Target, a bacteriohemerythrin from Desulfobacula: MLEKIDWKQDYKIGIEEIDFQHQYFTLLINKLIDDLVEPKDDYYNCRLLEELSQYASFHFISEENRMIRCNYPFIEDHKDLHRNLISQLNDQINYFKMAKSTIEDIISFLTEWFLHHTVEKDHEFGEYFKETNKNVK

Starting nanobody: QVQLQESGGGLVQAGGSLRLSCAASGSDVSKSIMTWYRQAPGKQREWVATMFRTGMINYASSVEGRFTLSRDNAKNTVYLQMNSLKPEDTAVYYCNLFENAKSYWGQGTQVTVSS

Backbone model:
Amino acid sequence: MLEKIDWKQDYKIGIEEIDFQHQYFTLLINKLIDDLVEPKDDYYNCRLLEELSQYASFHFISEENRMIRCNYPFIEDHKDLHRNLISQLNDQINYFKMAKSTIEDIISFLTEWFLHHTVEKDHEFGEYFKETNKNVK
Amino acid sequence: QVQLQESGGGLVQAGGSLRLSCAASGSDVSKSIMTWYRQAPGKQREWVATMFRTGMINYASSVEGRFTLSRDNAKNTVYLQMNSLKPEDTAVYYCNLFENAKSYWGQGTQVTVSS
Repeated sequence: MLEKIDWKQDYKIGIEEIDFQHQYFTLLINKLIDDLVEPKDDYYNCRLLEELSQYASFHFISEENRMIRCNYPFIEDHKDLHRNLISQLNDQINYFKMAKSTIEDIISFLTEWFLHHTVEKDHEFGEYFKETNKNVK
Repeated sequence: QVQLQESGGGLVQAGGSLRLSCAASGSDVSKSIMTWYRQAPGKQREWVATMFRTGMINYASSVEGRFTLSRDNAKNTVYLQMNSLKPEDTAVYYCNLFENAKSYWGQGTQVTVSS
């Protein structure tokens, strides 16, 4: 079944603002998992999914802004990954409204996406950010 | 020990098709996140497509509509069907398996698209 995300120090990328946003992202996902244990009506569930979608969009802009400031060479790949997630999340929310998908499937997808993206792609940016700051000395 | 073997690369004319395979051992593709990357000469590695354990798939915008990622759990293999190939698709294609916060890489297979 679904397991809550246990936030770990290893998930930090070394950019305080982004690390707080990643941690809050796990809080939002875990709230949706709690809702599966004590289900609310479909309207409330849609509101939570929409909140998560809006937060993801905000968070992605924050990451991309940092990448712009650092001249991160792989920013276009990152933007592509972000656009892909938002598009799929919105599609899944619409399918949920039409009873063509379940909130469990959406949470499972988001959990896997978030952990993979943070551990692989955002960590790569964090390493670049550290090296760029050393060179600014 | 997780091992990945890519195959199916080769030379093809623009507009043609190829199907890449990534066979895994030491781990189960159905319980892992499977990703294709590619790297052209003198360029950095580029993300192509990811399949999550749920079966949801993300594609890079440069390949969406042309490439299709699929999985055969019985053969423990993922496939990348590449249609309408363009010269800019020329690269070494790498399979990646992500499980338990660890990445495993294959050795890659060369795809060359001639004009």

The site is a mostly helical face of the target, running from Asp80 to Gln92 and from Asp105 to Lys121, with Phe74 in a nearby loop. Structures and binding outcomes alike come from a prediction model, not from measurement.

Numbering is sequential along each chain, with no antibody scheme. Changed residues belong to the nanobody, and their contact partners to the target. Each mutant is built on and compared with the reference, the best design so far.

Problem. CDR2's Thr50 grazes target His116, and CDR3's Phe98 rests on His116, Val119 and Glu120. How is binding affected by Thr50 to Val with Phe98 to Met?

Solution. Negatively, the model predicts. No reliable pose emerges. Flexible methionine may cover this patch less well than a ring, though either change could be responsible.

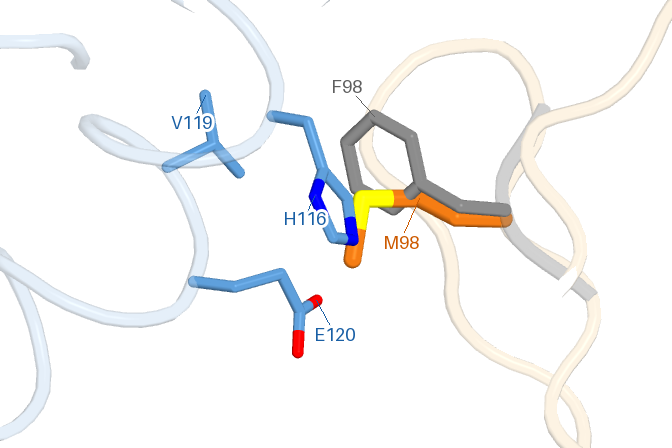
Phe98 to Met, overlaid on the reference pose near His116, Val119 and Glu120, with the old side chain gray, the new orange and the target blue. In every panel, a dashed line is a polar contact in that particular model; the text follows the consensus of the predictions, so the two can differ.

Problem. CDR1's Thr35 just brushes target His116. How would you characterise the outcome of Thr35 to Tyr?

Solution. Impaired predicted binding, with an uncertain pose. The larger side chain may be hard to accommodate in these surroundings.

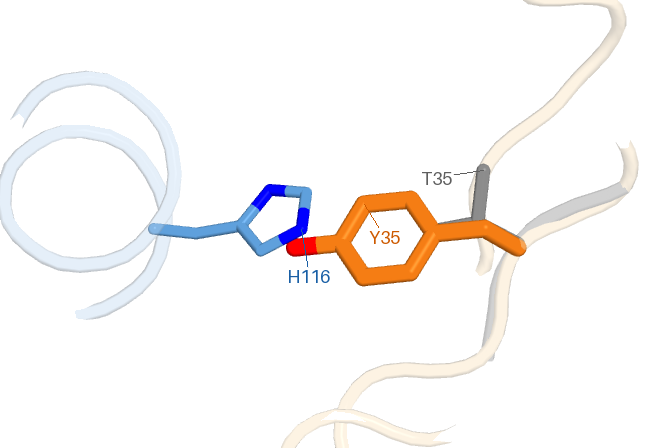
Thr35 to Tyr, overlaid on the reference pose beside His116.

Problem. Thr50 skims His116, while CDR2's Phe52 lies against target Phe109, Glu112 and Trp113. Up, down or flat: where do Thr50 to Gln and Phe52 to His take binding?

Solution. Down, as modelled, and no pose is trustworthy. Polar histidine plausibly suits the aromatic patch less well, but its effect is not isolated.

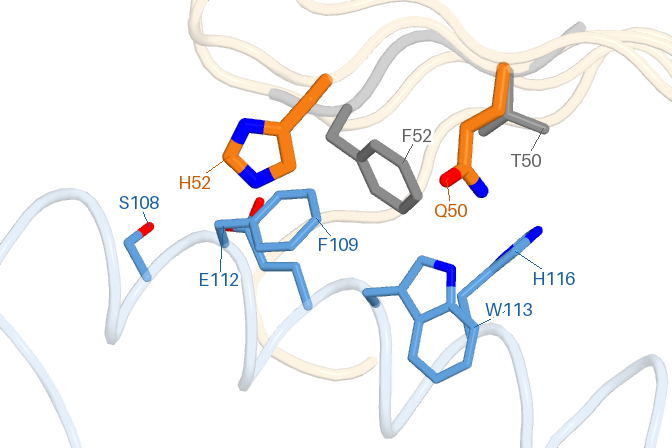
Phe52 to His and Thr50 to Gln, near Phe109, Trp113 and His116.

Problem. In CDR2, the backbones of Ile57 and Tyr59 hydrogen-bond to target Gln88 and Asn84 respectively. Asn58 touches Asn84 and bonds to Gln88. Do Ile57 to Thr, Asn58 to His and Tyr59 to Glu leave binding unchanged?

Solution. No, predicted binding falls, and the placement is doubtful. Replacing three consecutive side chains may unsettle the backbone that makes these bonds.

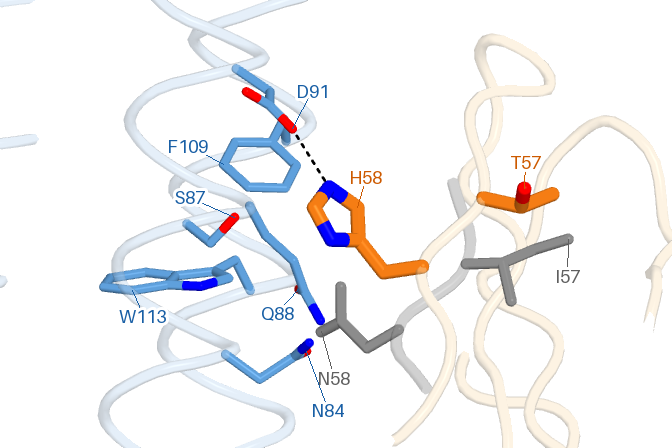
Asn58 to His and Ile57 to Thr, near Asn84 and Gln88.

Problem. CDR1's Ile33 contacts target Glu112 and His116, and Tyr59's backbone bonds to Asn84. Do Ile33 to Tyr and Tyr59 to Asn raise, lower or preserve binding?

Solution. They lower it in the prediction, leaving no dependable pose. Crowding at position 33 or lost support at 59 could explain this.

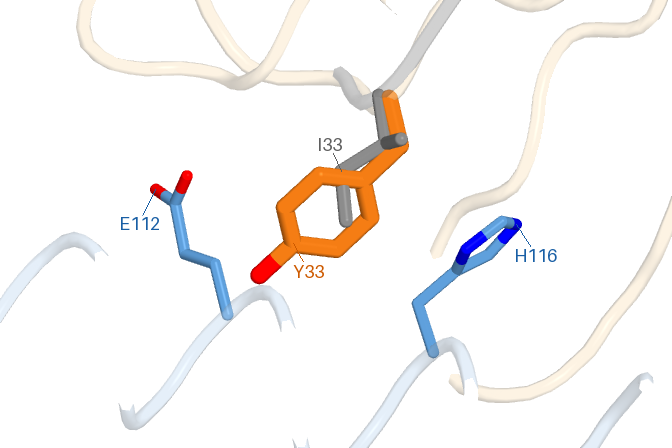
Ile33 to Tyr, overlaid on the reference pose near Glu112 and His116.

Problem. CDR2's Arg53 meets target Glu112 through packing, a salt bridge and a backbone hydrogen bond. Thr54 rests on Ser108. How is binding affected by Arg53 to Asp with Thr54 to Asp?

Solution. Negatively, by computation, with the pose unresolved. The new carboxylates probably repel the target's Glu112 and Asp105.

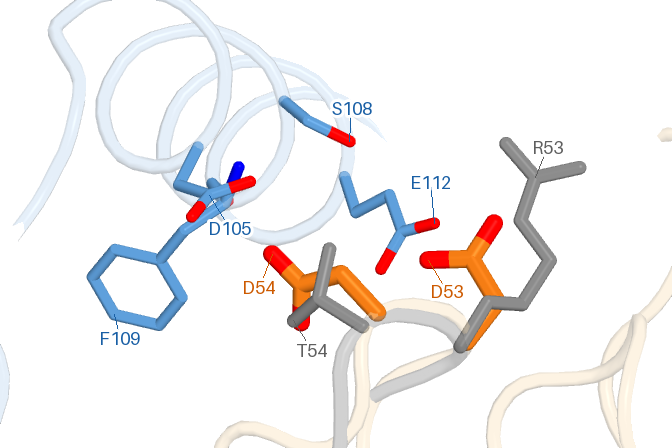
Arg53 to Asp and Thr54 to Asp, overlaid on the reference pose near Asp105 and Glu112.

Problem. Phe52 covers Phe109, Glu112 and Trp113, while Asn58 engages Asn84 and Gln88. What outcome follows Phe52 to Leu with Asn58 to His?

Solution. Weaker predicted binding and no credible pose. Leucine may fill the patch poorly, or histidine may be too bulky. Both positions have now featured in two setbacks, never alone.

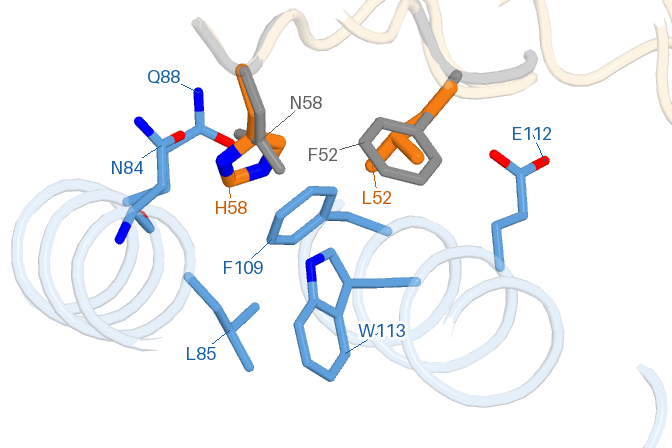
Asn58 to His and Phe52 to Leu, overlaid on the reference pose near Gln88, Phe109 and Trp113.

Problem. Thr50 has only a glancing contact with His116. Up, down or flat for Thr50 to Ile?

Solution. About flat in the model, so the reference stays. Isoleucine also just grazes His116, and binder Thr54 gains contact with Phe109. The hydroxyl at position 50 seems dispensable.

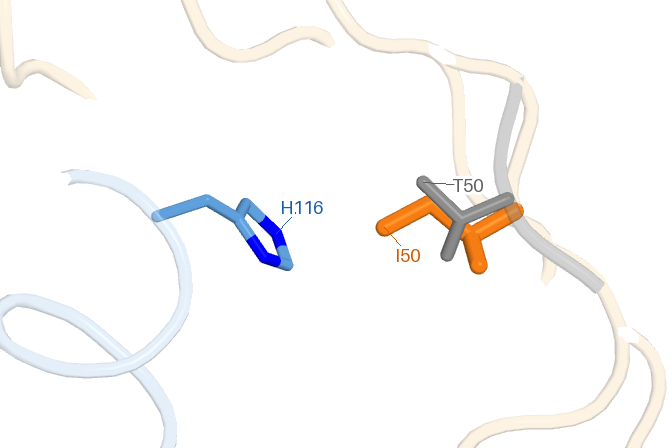
Thr50 to Ile, beside His116.

Problem. Ile33 leans on Glu112 and His116, and Phe98 on His116, Val119 and Glu120. Do Ile33 to Thr and Phe98 to Tyr leave binding unchanged?

Solution. No, it is expected to drop, and the pose is unreliable. Each change adds a hydroxyl, which may be costly to bury without a partner.

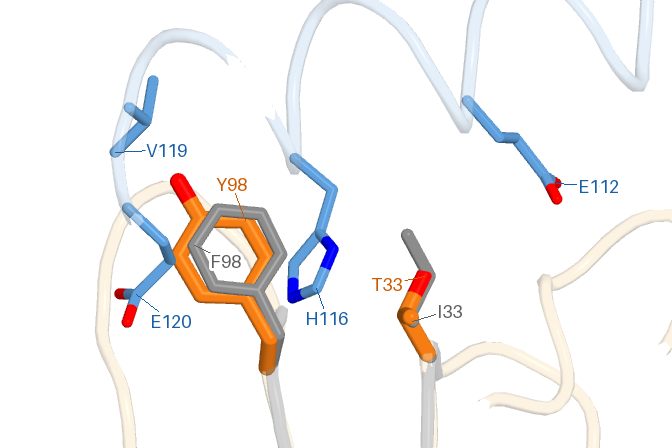
Phe98 to Tyr and Ile33 to Thr, overlaid on the reference pose near Glu112, His116 and Val119.

Problem. CDR3's Asn96 has no lasting contact with the target. Does Asn96 to Glu raise, lower or preserve binding?

Solution. It raises predicted binding, and this mutant becomes the reference. Glu96 packs against and hydrogen-bonds to His116, while binder Phe98 gains Leu115. The longer reach to histidine apparently outweighs the like charge of nearby target Glu120.

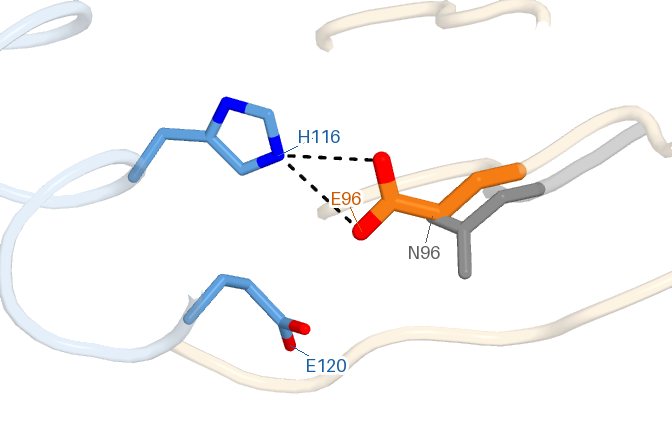
Asn96 to Glu, near His116 and Glu120.

Problem. Thr54 now lightly touches Asp105, Ser108, Phe109 and Glu112. CDR2's Met56 lies on target Gln88, Gln92 and Phe109. How is binding affected by Thr54 to Val with Met56 to Ile?

Solution. Positively, the model says, and both enter the reference. Val54 settles against Asp105, and Ile56 keeps methionine's partners. Branched, nonpolar side chains may fit more snugly, though the credit cannot be divided.

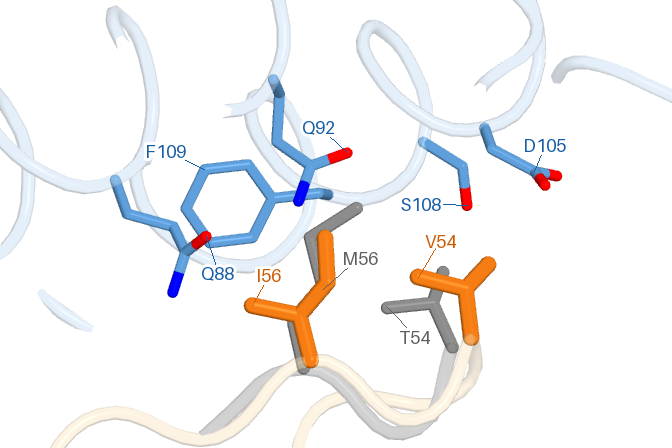
Met56 to Ile and Thr54 to Val, near Gln88, Gln92, Asp105 and Phe109.

Problem. Thr35 brushes His116, Glu96 bonds to it, and CDR3's Ser103 bonds to target Glu120. How would you describe the outcome of Thr35 to Val, Glu96 to Thr and Ser103 to Gly?

Solution. Severely impaired predicted binding, without a convincing pose. Both hydrogen bonds are probably lost, since threonine is short and glycine has no side chain.

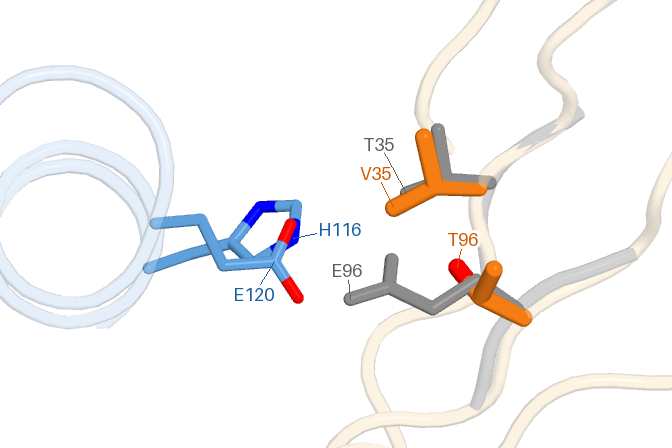
Glu96 to Thr and Thr35 to Val, overlaid on the reference pose near His116 and Glu120.

Problem. Ile56 sits on Gln88, Gln92 and Phe109, while Glu96 and Ser103 bond to His116 and Glu120. Up, down or flat for Ile56 to Asn, Glu96 to Tyr and Ser103 to Ala?

Solution. Far down, as computed, with no secure placement. The mutant gives up a nonpolar side chain and both bonding groups, and any of these losses may matter.

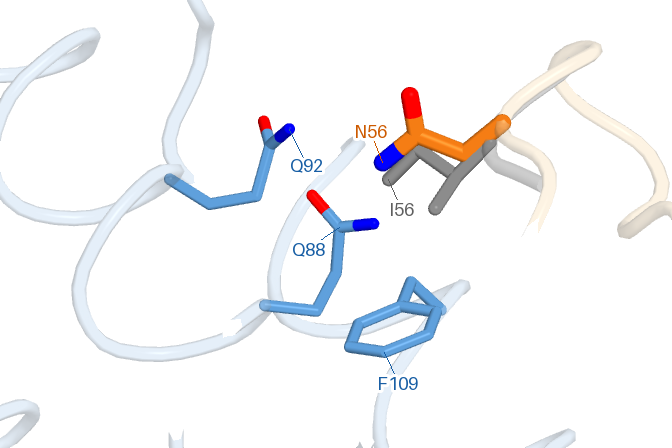
Ile56 to Asn, overlaid on the reference pose near Gln88, Gln92 and Phe109.

Problem. Ile57's backbone bonds to Gln88, Glu96 to His116, and Ser103 to Glu120. Do Ile57 to Phe, Glu96 to Lys and Ser103 to Arg leave binding unchanged?

Solution. No, predicted binding falls sharply, and the pose is uncertain. Positive charges might seem suited to Glu120, but short-range fit may count for more here.

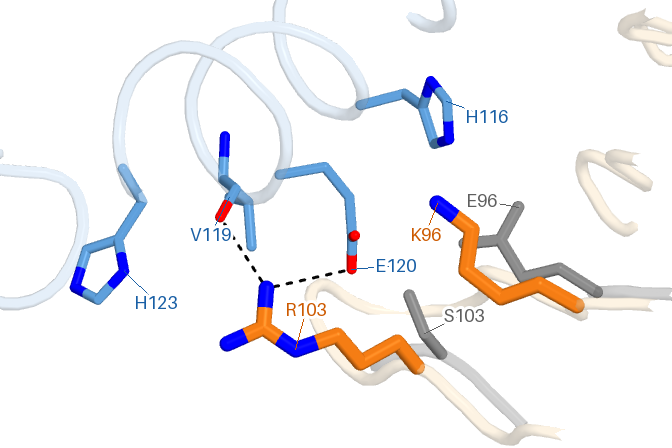
Glu96 to Lys and Ser103 to Arg, near His116, Glu120 and His123.

Problem. Thr35 still only skims His116. On the present reference, does Thr35 to Tyr raise, lower or preserve binding?

Solution. It greatly lowers modelled binding. The nanobody shifts, and Tyr35 finds no stable partner. Binder Ile33, Phe52 and Phe98 lose His116, Glu112 and Val119 respectively, suggesting that the ring displaces this arrangement.

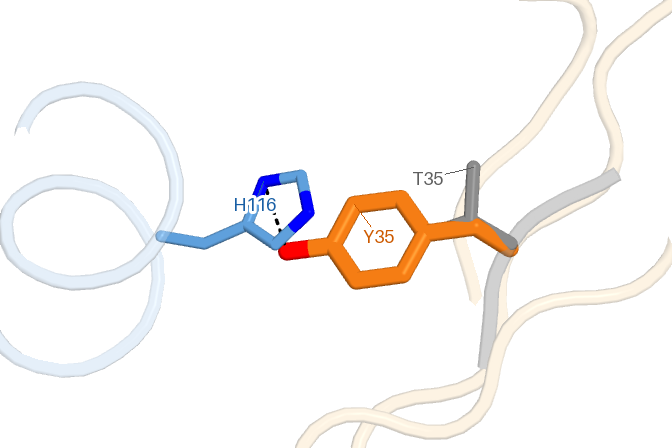
Thr35 to Tyr, near His116.

Problem. CDR1's Ser32 makes no regular target contact, and Asn58 touches Asn84 and bonds to Gln88. How is binding affected by Ser32 to Asn with Asn58 to Ser?

Solution. Favorably, in the prediction, and both are carried forward. Ser58 hydrogen-bonds to both Asn84 and Gln88, while Asn32 remains unengaged. A small hydroxyl fitting these two amides is the likelier cause, though it is not tested alone.

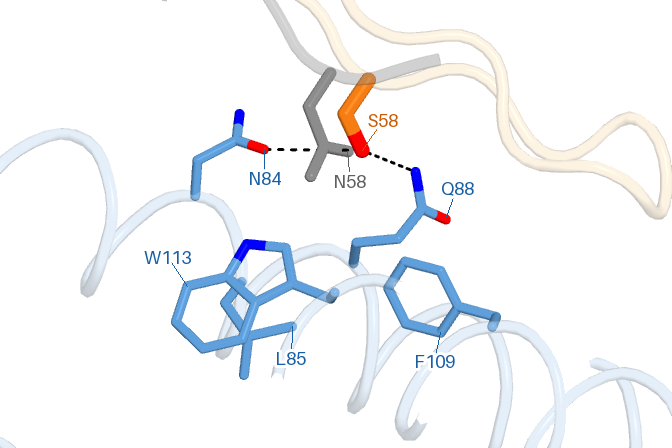
Asn58 to Ser, near Asn84 and Gln88.

Problem. Thr35 grazes His116, and Phe98 covers Leu115, His116 and Val119. What outcome follows Thr35 to Tyr with Phe98 to Trp?

Solution. Essentially unchanged predicted binding, so neither is kept. Tyr35 now packs against and bonds to His116, and Trp98 keeps phenylalanine's partners while bonding to Glu120. However, binder Ile33 and Glu96 lose packing on His116, and binder Tyr37 loses a bond to Glu120. Gains and losses seem to cancel, and tyrosine's effect evidently depends on context.

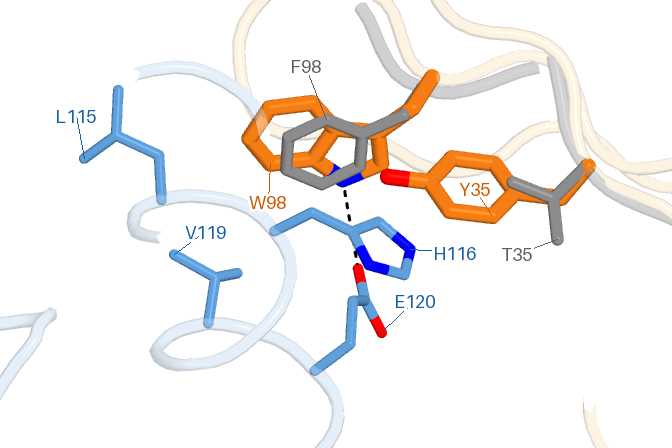
Phe98 to Trp and Thr35 to Tyr, near Leu115, His116, Val119 and Glu120.

Problem. Ile33 touches Glu112 and His116, Arg53 holds Glu112 by salt bridge and backbone bond, and Phe98 covers Leu115, His116 and Val119. Up, down or flat for Ile33 to Val, Arg53 to Ser and Phe98 to Trp?

Solution. Up, the model predicts, and all three are kept. Val33 touches only Glu112. Ser53 retains the backbone bond and replaces the salt bridge with a hydrogen bond. Trp98 adds packing and a bond to Glu120, which binder Tyr37 again releases. The broader ring may help, but no change is isolated.

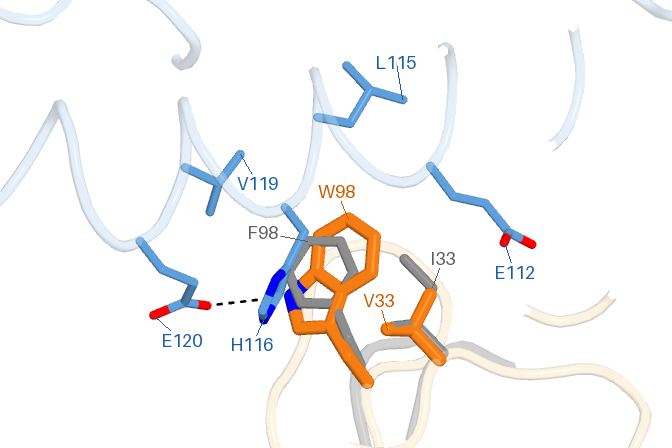
Phe98 to Trp and Ile33 to Val, near Glu112, His116, Val119 and Glu120.

This last mutant is the best overall, with a confidently modelled interface and far better predicted binding than the start.

Final nanobody: QVQLQESGGGLVQAGGSLRLSCAASGSDVSKNVMTWYRQAPGKQREWVATMFSVGIISYASSVEGRFTLSRDNAKNTVYLQMNSLKPEDTAVYYCELWENAKSYWGQGTQVTVSS

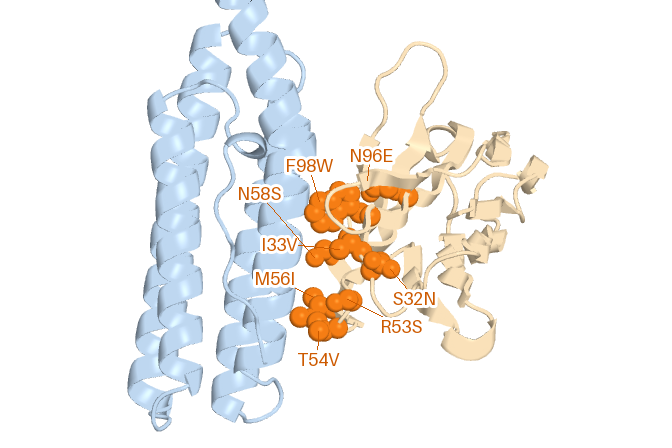
The final complex, with the target pale blue, the nanobody pale orange and its changed side chains as orange spheres.

The predictions favor two nonpolar patches flanked by hydrogen bonds. In CDR2, aromatic Phe52 covers target Phe109 and Trp113, supported by branched Val54 and Ile56. In CDR3, the large ring of Trp98 spans target Leu115, His116, Val119 and Glu120. Framework Gln44 and Trp47 add packing on target Phe74 and Leu81.

The favored polar groups are glutamate at binder position 96, reaching His116, and serines at 53, 58 and 103, meeting Glu112, the Asn84 and Gln88 pair, and Glu120. Preserve the backbone bonds from positions 53, 57 and 59, and keep a compact, nonpolar side chain at 33.

The predictions argue against paired acids at 53 and 54, and against tyrosine at 35, which is neutral at best. Replacing Phe52, or Glu96 and Ser103 together, is also disfavored, although that evidence comes entirely from combined changes.